Sequence changes in an antibody Fv modelled against a Streptomyces ATPase domain protein

The target is a histidine kinase/HSP90-like ATPase domain-containing protein from Streptomyces: MSEARSWASDFLCGLSRMHPPASSDAHDDVLLVVSALSSNAFAFAPGPFTLTLGSTLSGRVHVALTDTNPTEPRPRPFDLNGCGGLGWHLINALAEQTIIGPEVDGKTVHTFLPW

The starting Fv, with VH and VL each numbered sequentially, is: VH: QVQLQESGPGLVKPSETLSLTCTVSGGSSSGEDSLYGWIRQPPGKGLEWIGSIDDDGDTYYNPSLKSRVTISVDTSKNQFSLKMNSMTAADTAVYYCARRVQRYSRVVYTLRATLHEYWGQGTLVTVSS VL: QSALTQPPSVSGAPGQRVAISCTGSSANIGAGYNVHWYQQLPRTAPKLLIYGNSYRASGVPDRFSGSQSGTSASLVITGLQPEDEADYFCQSWDDSLGAWVFGTGTKVTVL

This is the structural model for those sequences.
């Protein structure tokens, strides 16, 4: 959780120097999505996962999580913080687009956030 | 090397409170997220999750036990604790502490996470008049 | 009524293949929660064997494999060895119980 957030913050600081965000919330919104994706993977689907960060040609931030569970994400009644099911709702509220890509032994959750 | 050790009384009278402590020693480093848990096993039976506490101090309890259980952490002592009120004979079990660790491997655009888990040897708690 | 049900025992001769089923429901495995497997040797603490449905924990021989399909999971041991004689438990989160749940346990006997 804290390592994923720190890693994302380093990437976003670099991106901000080249492409400043359009709003003051953009940086923190990306960090919230990274935290929510990583928390769901740790709390409810513990297993190996890979996070990837990038920017798109249209100026959005791309956050992707690849895991070993082919079941599509859904709201959860519980999370590690005691706030039932808010992680997936938060991701959908902040991302302009969410895409689920199938993988051989899992899935990739792609999110695209405004920058 | 991560090691966990349970400590506390092996005998508890009915209606009294069980108090156990788990001491965590060895490699806690940056780049990890941890969840600290208590699990019990009645003699000759299966495993039951009691509850967990994370690095931020947030607690998660098995609803079947929640009214009787408190888990806490003391980061200055590398310890976490279990209190369980109103013990009965049905609570006789081996009590384990465990640490679930998510470790990260990072490059510029990619972060990979893997899971590791460490258990104490267990301590038998008998509830007897 | 256990949320994750396993056969009480399975047996095999050395070198053979045994499979242990873990039958869950739409509230746990079928809801997308990963399955973990633990080995418990006599008089010892459980040890994580498989996590994330199919990923072997550090130091676990490749003769152990896990899989998940629908609401169920399976642990397979190939090339069975005498030291594999132990109790094996599956684990998953369960939405209905709001808890991590362990399976009923399977004793593997090596003949």
């Amino acid at each position: 959780m804290s390592e994923a957030r720190s890693w994302a913050s380093d990437f976003l600081c670099g991106l901000s120097r080249m492409h400043p965000p359009a709003s003051s919330d953009a940086h923190d919104d990306v960090l919230l999505v990274v935290s929510a994706l990583s928390s769901n993977a740790f709390a409810f689907a513990p297993g190996p996962f890979t996070l990837t960060l990038g920017s798109t040609l249209s100026g959005r931030v791309h956050v992707a999580l690849t895991d070993t569970n082919p079941t599509e994400p859904r709201p959860r009644p519980f999370d590690l913080n005691g706030c039932g099911g808010l992680g997936w709702h938060l991701i959908n509220a902040l991302a302009e687009q969410t895409i689920i890509g199938p993988e051989v032994d899992g899935k990739t959750v792609h999110t695209f956030l405004p920058w | 090397q991560v090691q966990l050790q349970e400590s506390g009384p092996g005998l508890v009278k009915p209606s009294e409170t069980l108090s156990l402590t788990c001491t965590v020693s060895g490699g806690s480093s940056s780049g990890e997220d941890s969840l600290y848990g208590w699990i019990r096993q009645p003699p000759g039976k299966g495993l039951e999750w009691i509850g967990s506490i994370d690095d931020d101090g947030d607690t998660y309890y098995n609803p079947s036990l929640k009214s009787r259980v408190t888990i806490s952490v003391d980061t200055s002592k590398n310890q976490f604790s279990l209190k369980m009120n109103s013990m009965t004979a049905a609570d006789t079990a081996v009590y384990y502490c465990a640490r679930r660790v998510q470790r990260y491997s990072r490059v510029v655009y990619t972060l990979r996470a893997t899971l590791h888990e460490y258990w104490g040897q267990g301590t038998l708690v008998t509830v007897s008049s | 009524q256990s949320a994750l049900t396993q056969p009480p025992s399975v047996s095999g001769a050395p070198g053979q293949r045994v499979a242990i089923s873990c039958t869950g429901s739409s509230a746990n495995i079928g809801a997308g929660y990963n399955v973990h497997w633990y080995q418990q040797l006599p008089r010892t603490a459980p040890k994580l064997l498989i996590y994330g449905n199919s990923y072997r924990a550090s130091g676990v021989p490749d003769r152990f494999s896990g899989s998940q399909s629908g609401t169920s999971a399976s642990l397979v041991i190939t090339g069975l060895q005498p030291e594999d004689e132990a109790d094996y438990f599956c684990q998953s989160w369960d939405d209905s119980l709001g808890a991590w749940v362990f399976g009923t346990g399977t004793k593997v006997t090596v003949l």

Every structure and binding outcome described here is computed rather than measured.

The first candidate, VH Y104->R/Y109->I, is predicted to lose much of its affinity for the target. In the parent sequence, these CDR-H3 tyrosines lie against the target, Y104 on E3 and F49 and Y109 on F11. The candidate has no reliable pose. Flat rings may suit these aromatic partners better than charged or branched side chains, although neither change is tested alone.

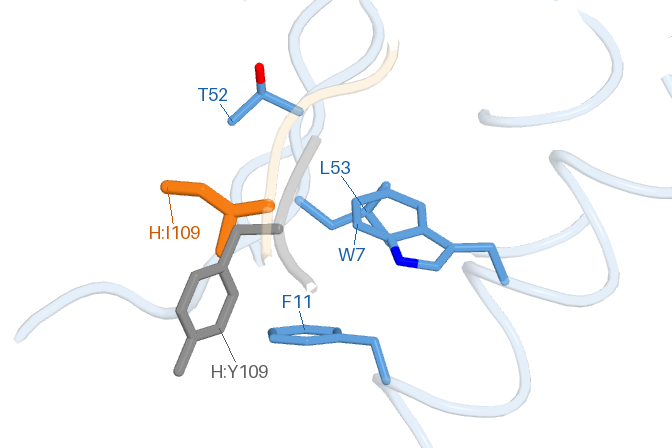
VH Y109->I beside target W7, F11, T52 and L53, with the old side chain gray, the new one orange and target residues blue. These views use one predicted model apiece and draw its polar contacts as dashes; the text counts only contacts that most of the models share.

Introducing VH Y60->N/L111->P greatly weakens modelled binding. VH Y60 only grazes target N81, whereas VH L111 nestles among target A4, W7 and L51 and pairs its backbone with that of L51. Proline has no amide hydrogen and constrains the chain, so it could disrupt this pairing, but the resulting complex is too uncertain to confirm it.

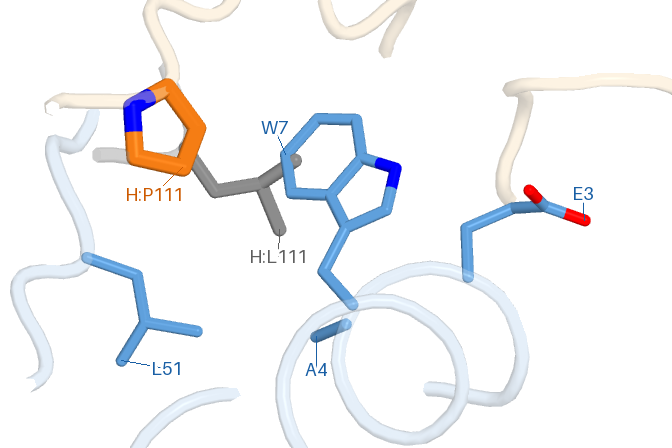
VH L111->P beside target E3, A4, W7 and L51.

VH T110->N/VL G52->L can be thought of as a large downgrade to predicted binding. VH T110 lightly touches target W7 and the T50 to T52 strand, while the VL G52 backbone hydrogen-bonds to target T68. Leucine may not fit where glycine approaches so closely, though no dependable pose shows this.

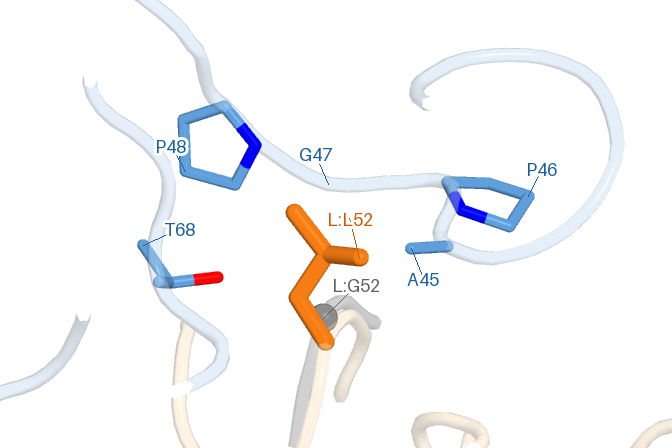
VL G52->L, overlaid on the parent pose, with target A45, P46, G47, P48 and T68.

VH V107->D/V108->G seems to help computed binding, and this candidate becomes the parent sequence. VH position 107 makes no lasting contact as either residue. At VH position 108, a marginal touch on target W7 becomes a backbone hydrogen bond to it. Glycine may let the loop turn more easily, and aspartate may suit solvent better than valine, but their contributions cannot be separated.

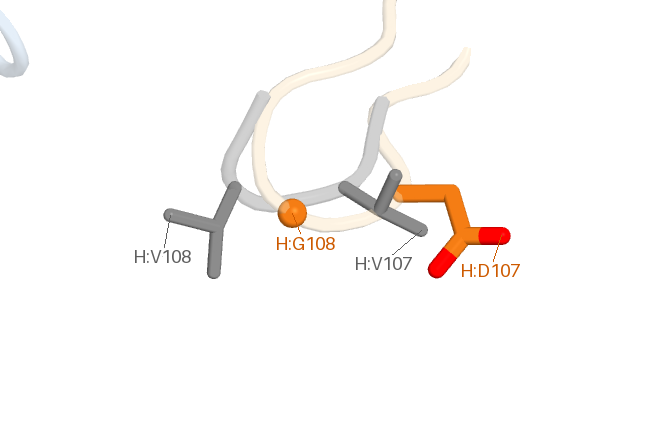
VH V107->D/V108->G, with no target residue near enough to be drawn.

Prediction places VH R106->G/G108->V about level with the parent sequence, which is retained. VH R106 gives up salt bridges to target E3 and D10, a hydrogen bond to S6 and packing against W7. Meanwhile, VH V108 keeps the backbone bond to target W7 and reaches F11, and the backbones of VH G31 and D107 gain bonds to target E3 and W7, respectively. These gains may offset the lost arginine.

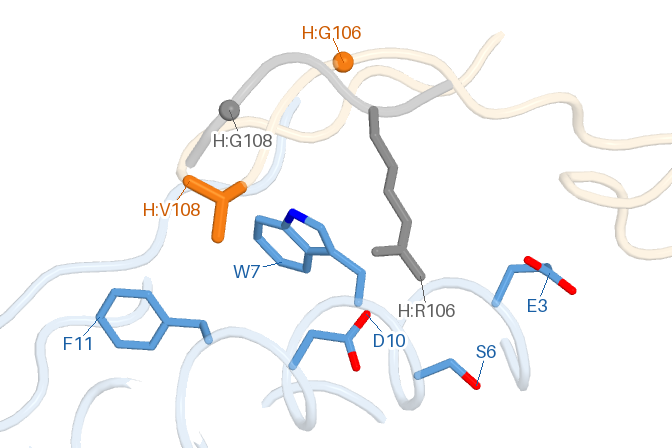
VH R106->G/G108->V beside target E3, S6, W7, D10 and F11.

With VH L111->R/VL G52->A, the Fv is expected to bind less well than the parent sequence. VH R111 preserves the backbone pairing with target L51 and the contact with W7, but no longer packs against A4 or L51. Nearby, VH R106 loses its salt bridge to target E3 and its packing on W7. VL A52 merely brushes target P46 to P48. A charge in a hydrophobic patch is the more plausible cause, though it is not isolated.

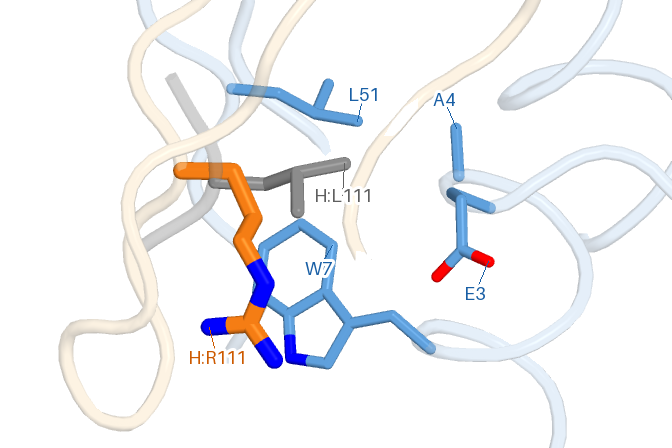
VH L111->R beside target E3, A4, W7 and L51.

The VH D33->G/H116->L candidate is predicted to gain substantial affinity, and both changes are carried forward. VH D33 only skims target S2 and E3, and glycine makes no steady contact, nor does either residue at VH position 116. Elsewhere, the VL A31 backbone gains a hydrogen bond to target R74, while VL Y55 leaves target T68. These small differences do not explain so large a gain.

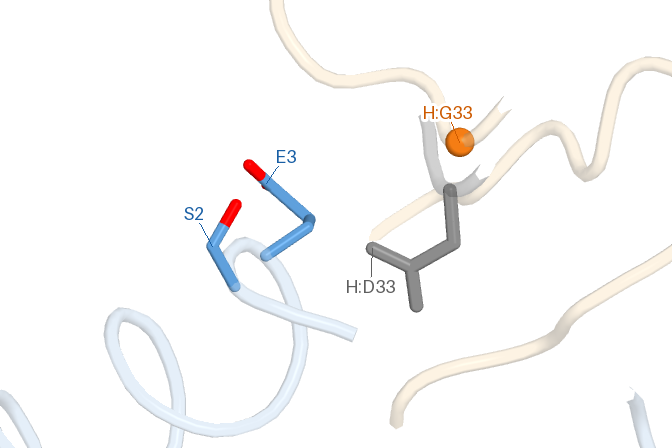
VH D33->G beside target S2 and E3.

Placing VL G30->D/N34->I in this new parent sequence sharply weakens predicted binding. VL position 30 has no persistent contact before or after. VL N34 hydrogen-bonds to target N69 and the A45 backbone, whereas isoleucine can only rest against A45, P46 and N69. Leaving those polar groups without their partner is probably costly, although replacing the glycine could also strain CDR-L1.

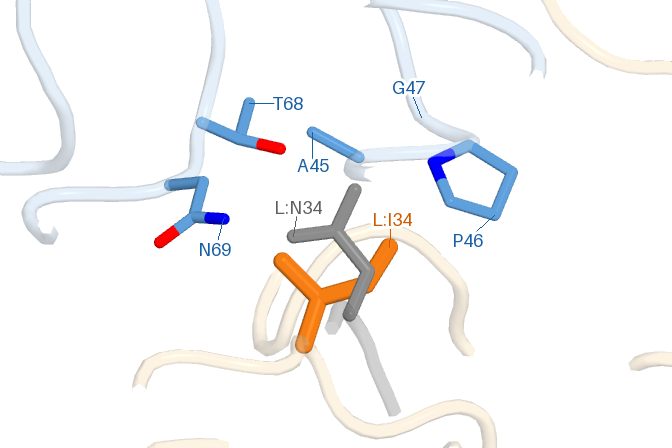
VL N34->I beside target A45, P46, G47, T68 and N69.

VH G108->S/L115->F amounts to a severe downgrade in modelled binding. In the parent sequence, VH G108 just reaches target W7 and VH L115 sits on target P46. The candidate cannot be placed with confidence. Since VH position 108 accommodates both glycine and valine, the bulkier ring at 115 is a reasonable but unproven suspect.

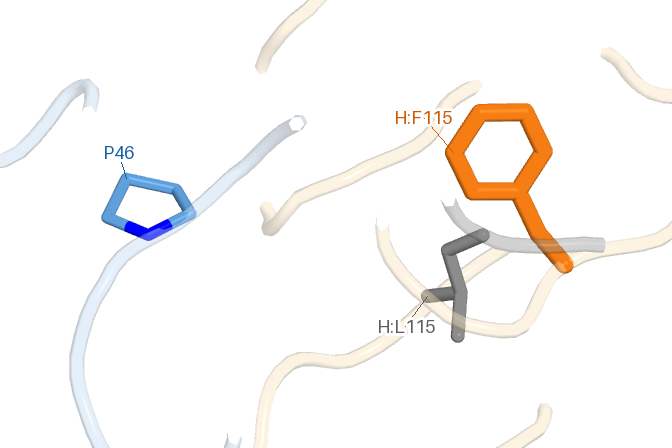
VH L115->F beside target P46.

VL G30->W/W100->M appears to hurt computed binding badly and leaves no trustworthy pose. VL W100 ordinarily lies against target F44, an aromatic pairing that methionine cannot reproduce. VL G30 makes no stable contact, yet both candidates that replace it fare poorly, so an effect on loop shape remains possible.

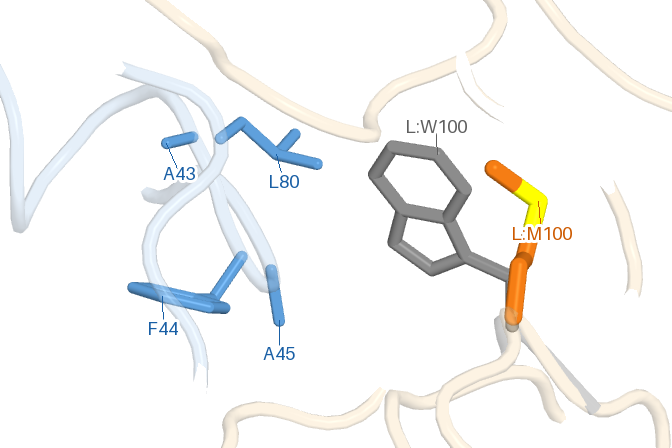
VL W100->M, overlaid on the parent pose, with target A43, F44, A45 and L80.

Modelling places VH Q102->L/VL D95->Y far below the parent sequence. Like the glutamine, VH L102 contacts target F42 and F49, and it adds M1, but VL Y95 loses the aspartate's contact with target P77. The pose shifts: VH D56 and R100 gain hydrogen bonds to target S2 and G47, while VH L115 leaves target P46 and VL A31 and G32 lose backbone bonds to target R74 and N69. The new contacts apparently do not repay those displaced.

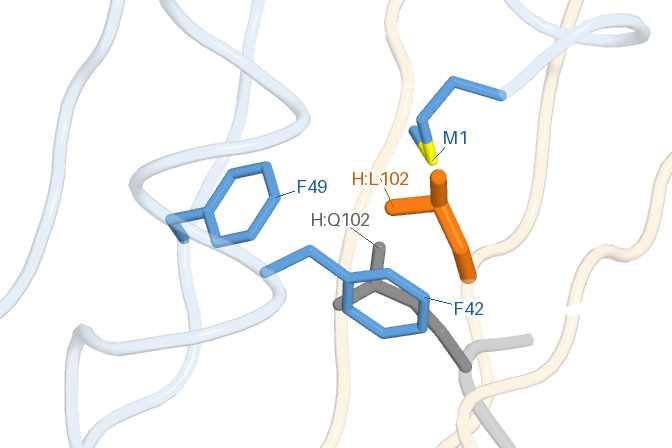
VH Q102->L beside target M1, F42 and F49.

With VH Q102->W/Y104->S, predicted binding falls well below that of the parent sequence. Both original residues touch target F49, with VH Q102 also on target F42 and VH Y104 on target E3. Tryptophan may crowd this surface while serine leaves part of it bare, but no credible pose is available to check either idea.

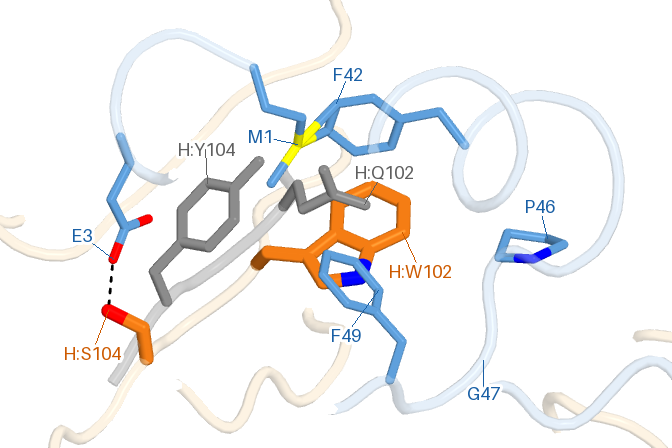
VH Q102->W/Y104->S beside target M1, E3, F42, P46, G47 and F49.

The VH L111->D/L115->R candidate is expected to lose a great deal of affinity, and its placement is uncertain. Both leucines cover nonpolar surface, VH L111 at target A4, W7 and L51 and VH L115 at target P46. Burying charges there would probably strip them of water with little return, consistent with the earlier arginine at VH position 111.

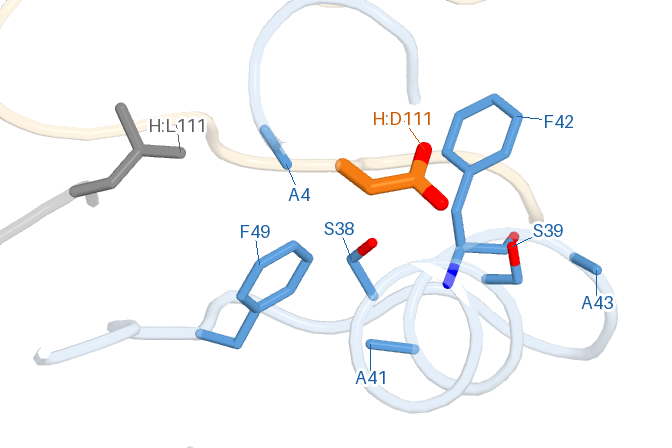
VH L111->D, overlaid on the parent pose, with target A4, S38, S39, A41, F42, A43 and F49.

VH T110->F/VL A31->P markedly weakens computed binding, with no settled pose. VH T110 makes only glancing contacts, while the VL A31 backbone hydrogen-bonds to target R74 and R76. Proline may distort that backbone, and phenylalanine may be too large beside the target strand.

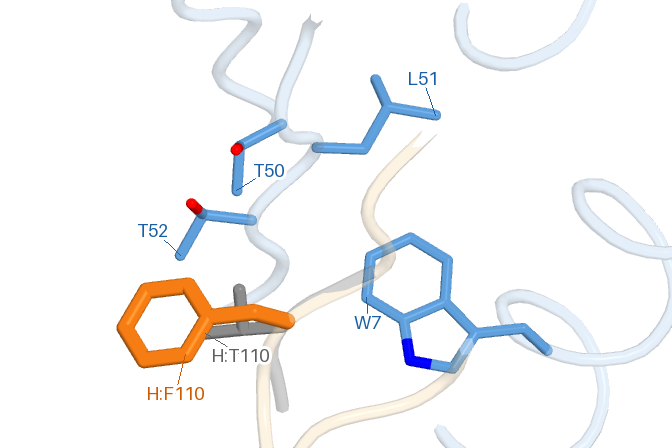
VH T110->F beside target W7, T50, L51 and T52.

VH R100->L/T110->S can be read as a major downgrade to predicted binding. VH R100 leans on target P46 in the parent sequence, and the candidate's own contacts cannot be assigned reliably. Serine keeps the hydroxyl of VH T110 but lacks the branching that favors an extended backbone. Every replacement of this threonine accompanies a large loss, which suggests a structural role, though always alongside another change.

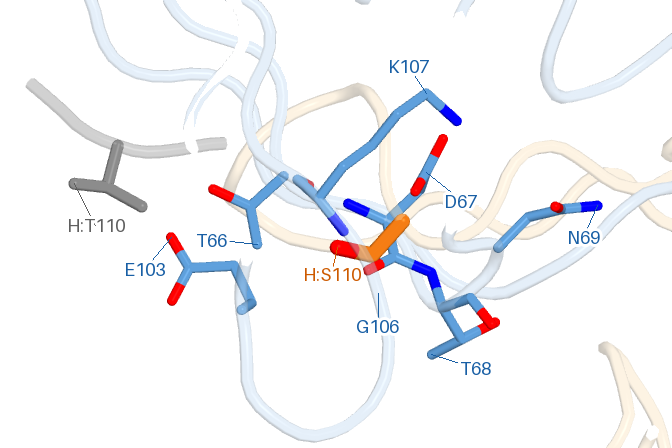
VH T110->S, overlaid on the parent pose, with target T66 to N69, E103, G106 and K107.

The best design overall carries VH D33->G/V107->D/V108->G/H116->L. Its modelled interface is confident, and it is predicted to bind far better than the starting Fv.

Its sequence is: VH: QVQLQESGPGLVKPSETLSLTCTVSGGSSSGEGSLYGWIRQPPGKGLEWIGSIDDDGDTYYNPSLKSRVTISVDTSKNQFSLKMNSMTAADTAVYYCARRVQRYSRDGYTLRATLLEYWGQGTLVTVSS VL: QSALTQPPSVSGAPGQRVAISCTGSSANIGAGYNVHWYQQLPRTAPKLLIYGNSYRASGVPDRFSGSQSGTSASLVITGLQPEDEADYFCQSWDDSLGAWVFGTGTKVTVL

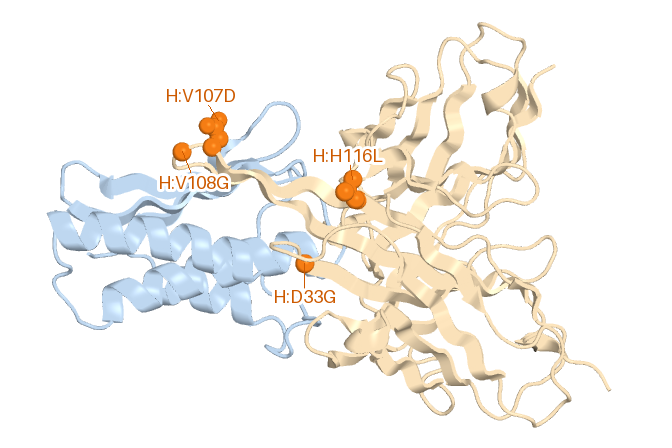
The final complex, with the target pale blue, the binder pale orange and side chains that differ from the start as orange spheres.

Because all changes come in pairs, preferences at single positions remain inferences. The predictions favor a CDR-H3 that runs along the target strand, with the backbones of VH Y109, L111 and A113 bonded to target L53, L51 and F49. They favor aromatic rings at VH 104 and 109, leucines at VH 111 and 115, and retention of VH R100, Q102 and T110. The salt bridges of VH R106 appear replaceable when other contacts compensate. On the target's loops, they favor hydrogen bonding from VL N34, an undisturbed backbone at VL A31 and G32, glycine at VL 52, and the rings of VL Y33, W93 and W100 around target F44. They disfavor charges on the hydrophobic patches, proline where the backbone forms hydrogen bonds, and added bulk at close approaches. The predicted gains come from keeping this core intact and changing VH loop positions that have little or no contact with the target.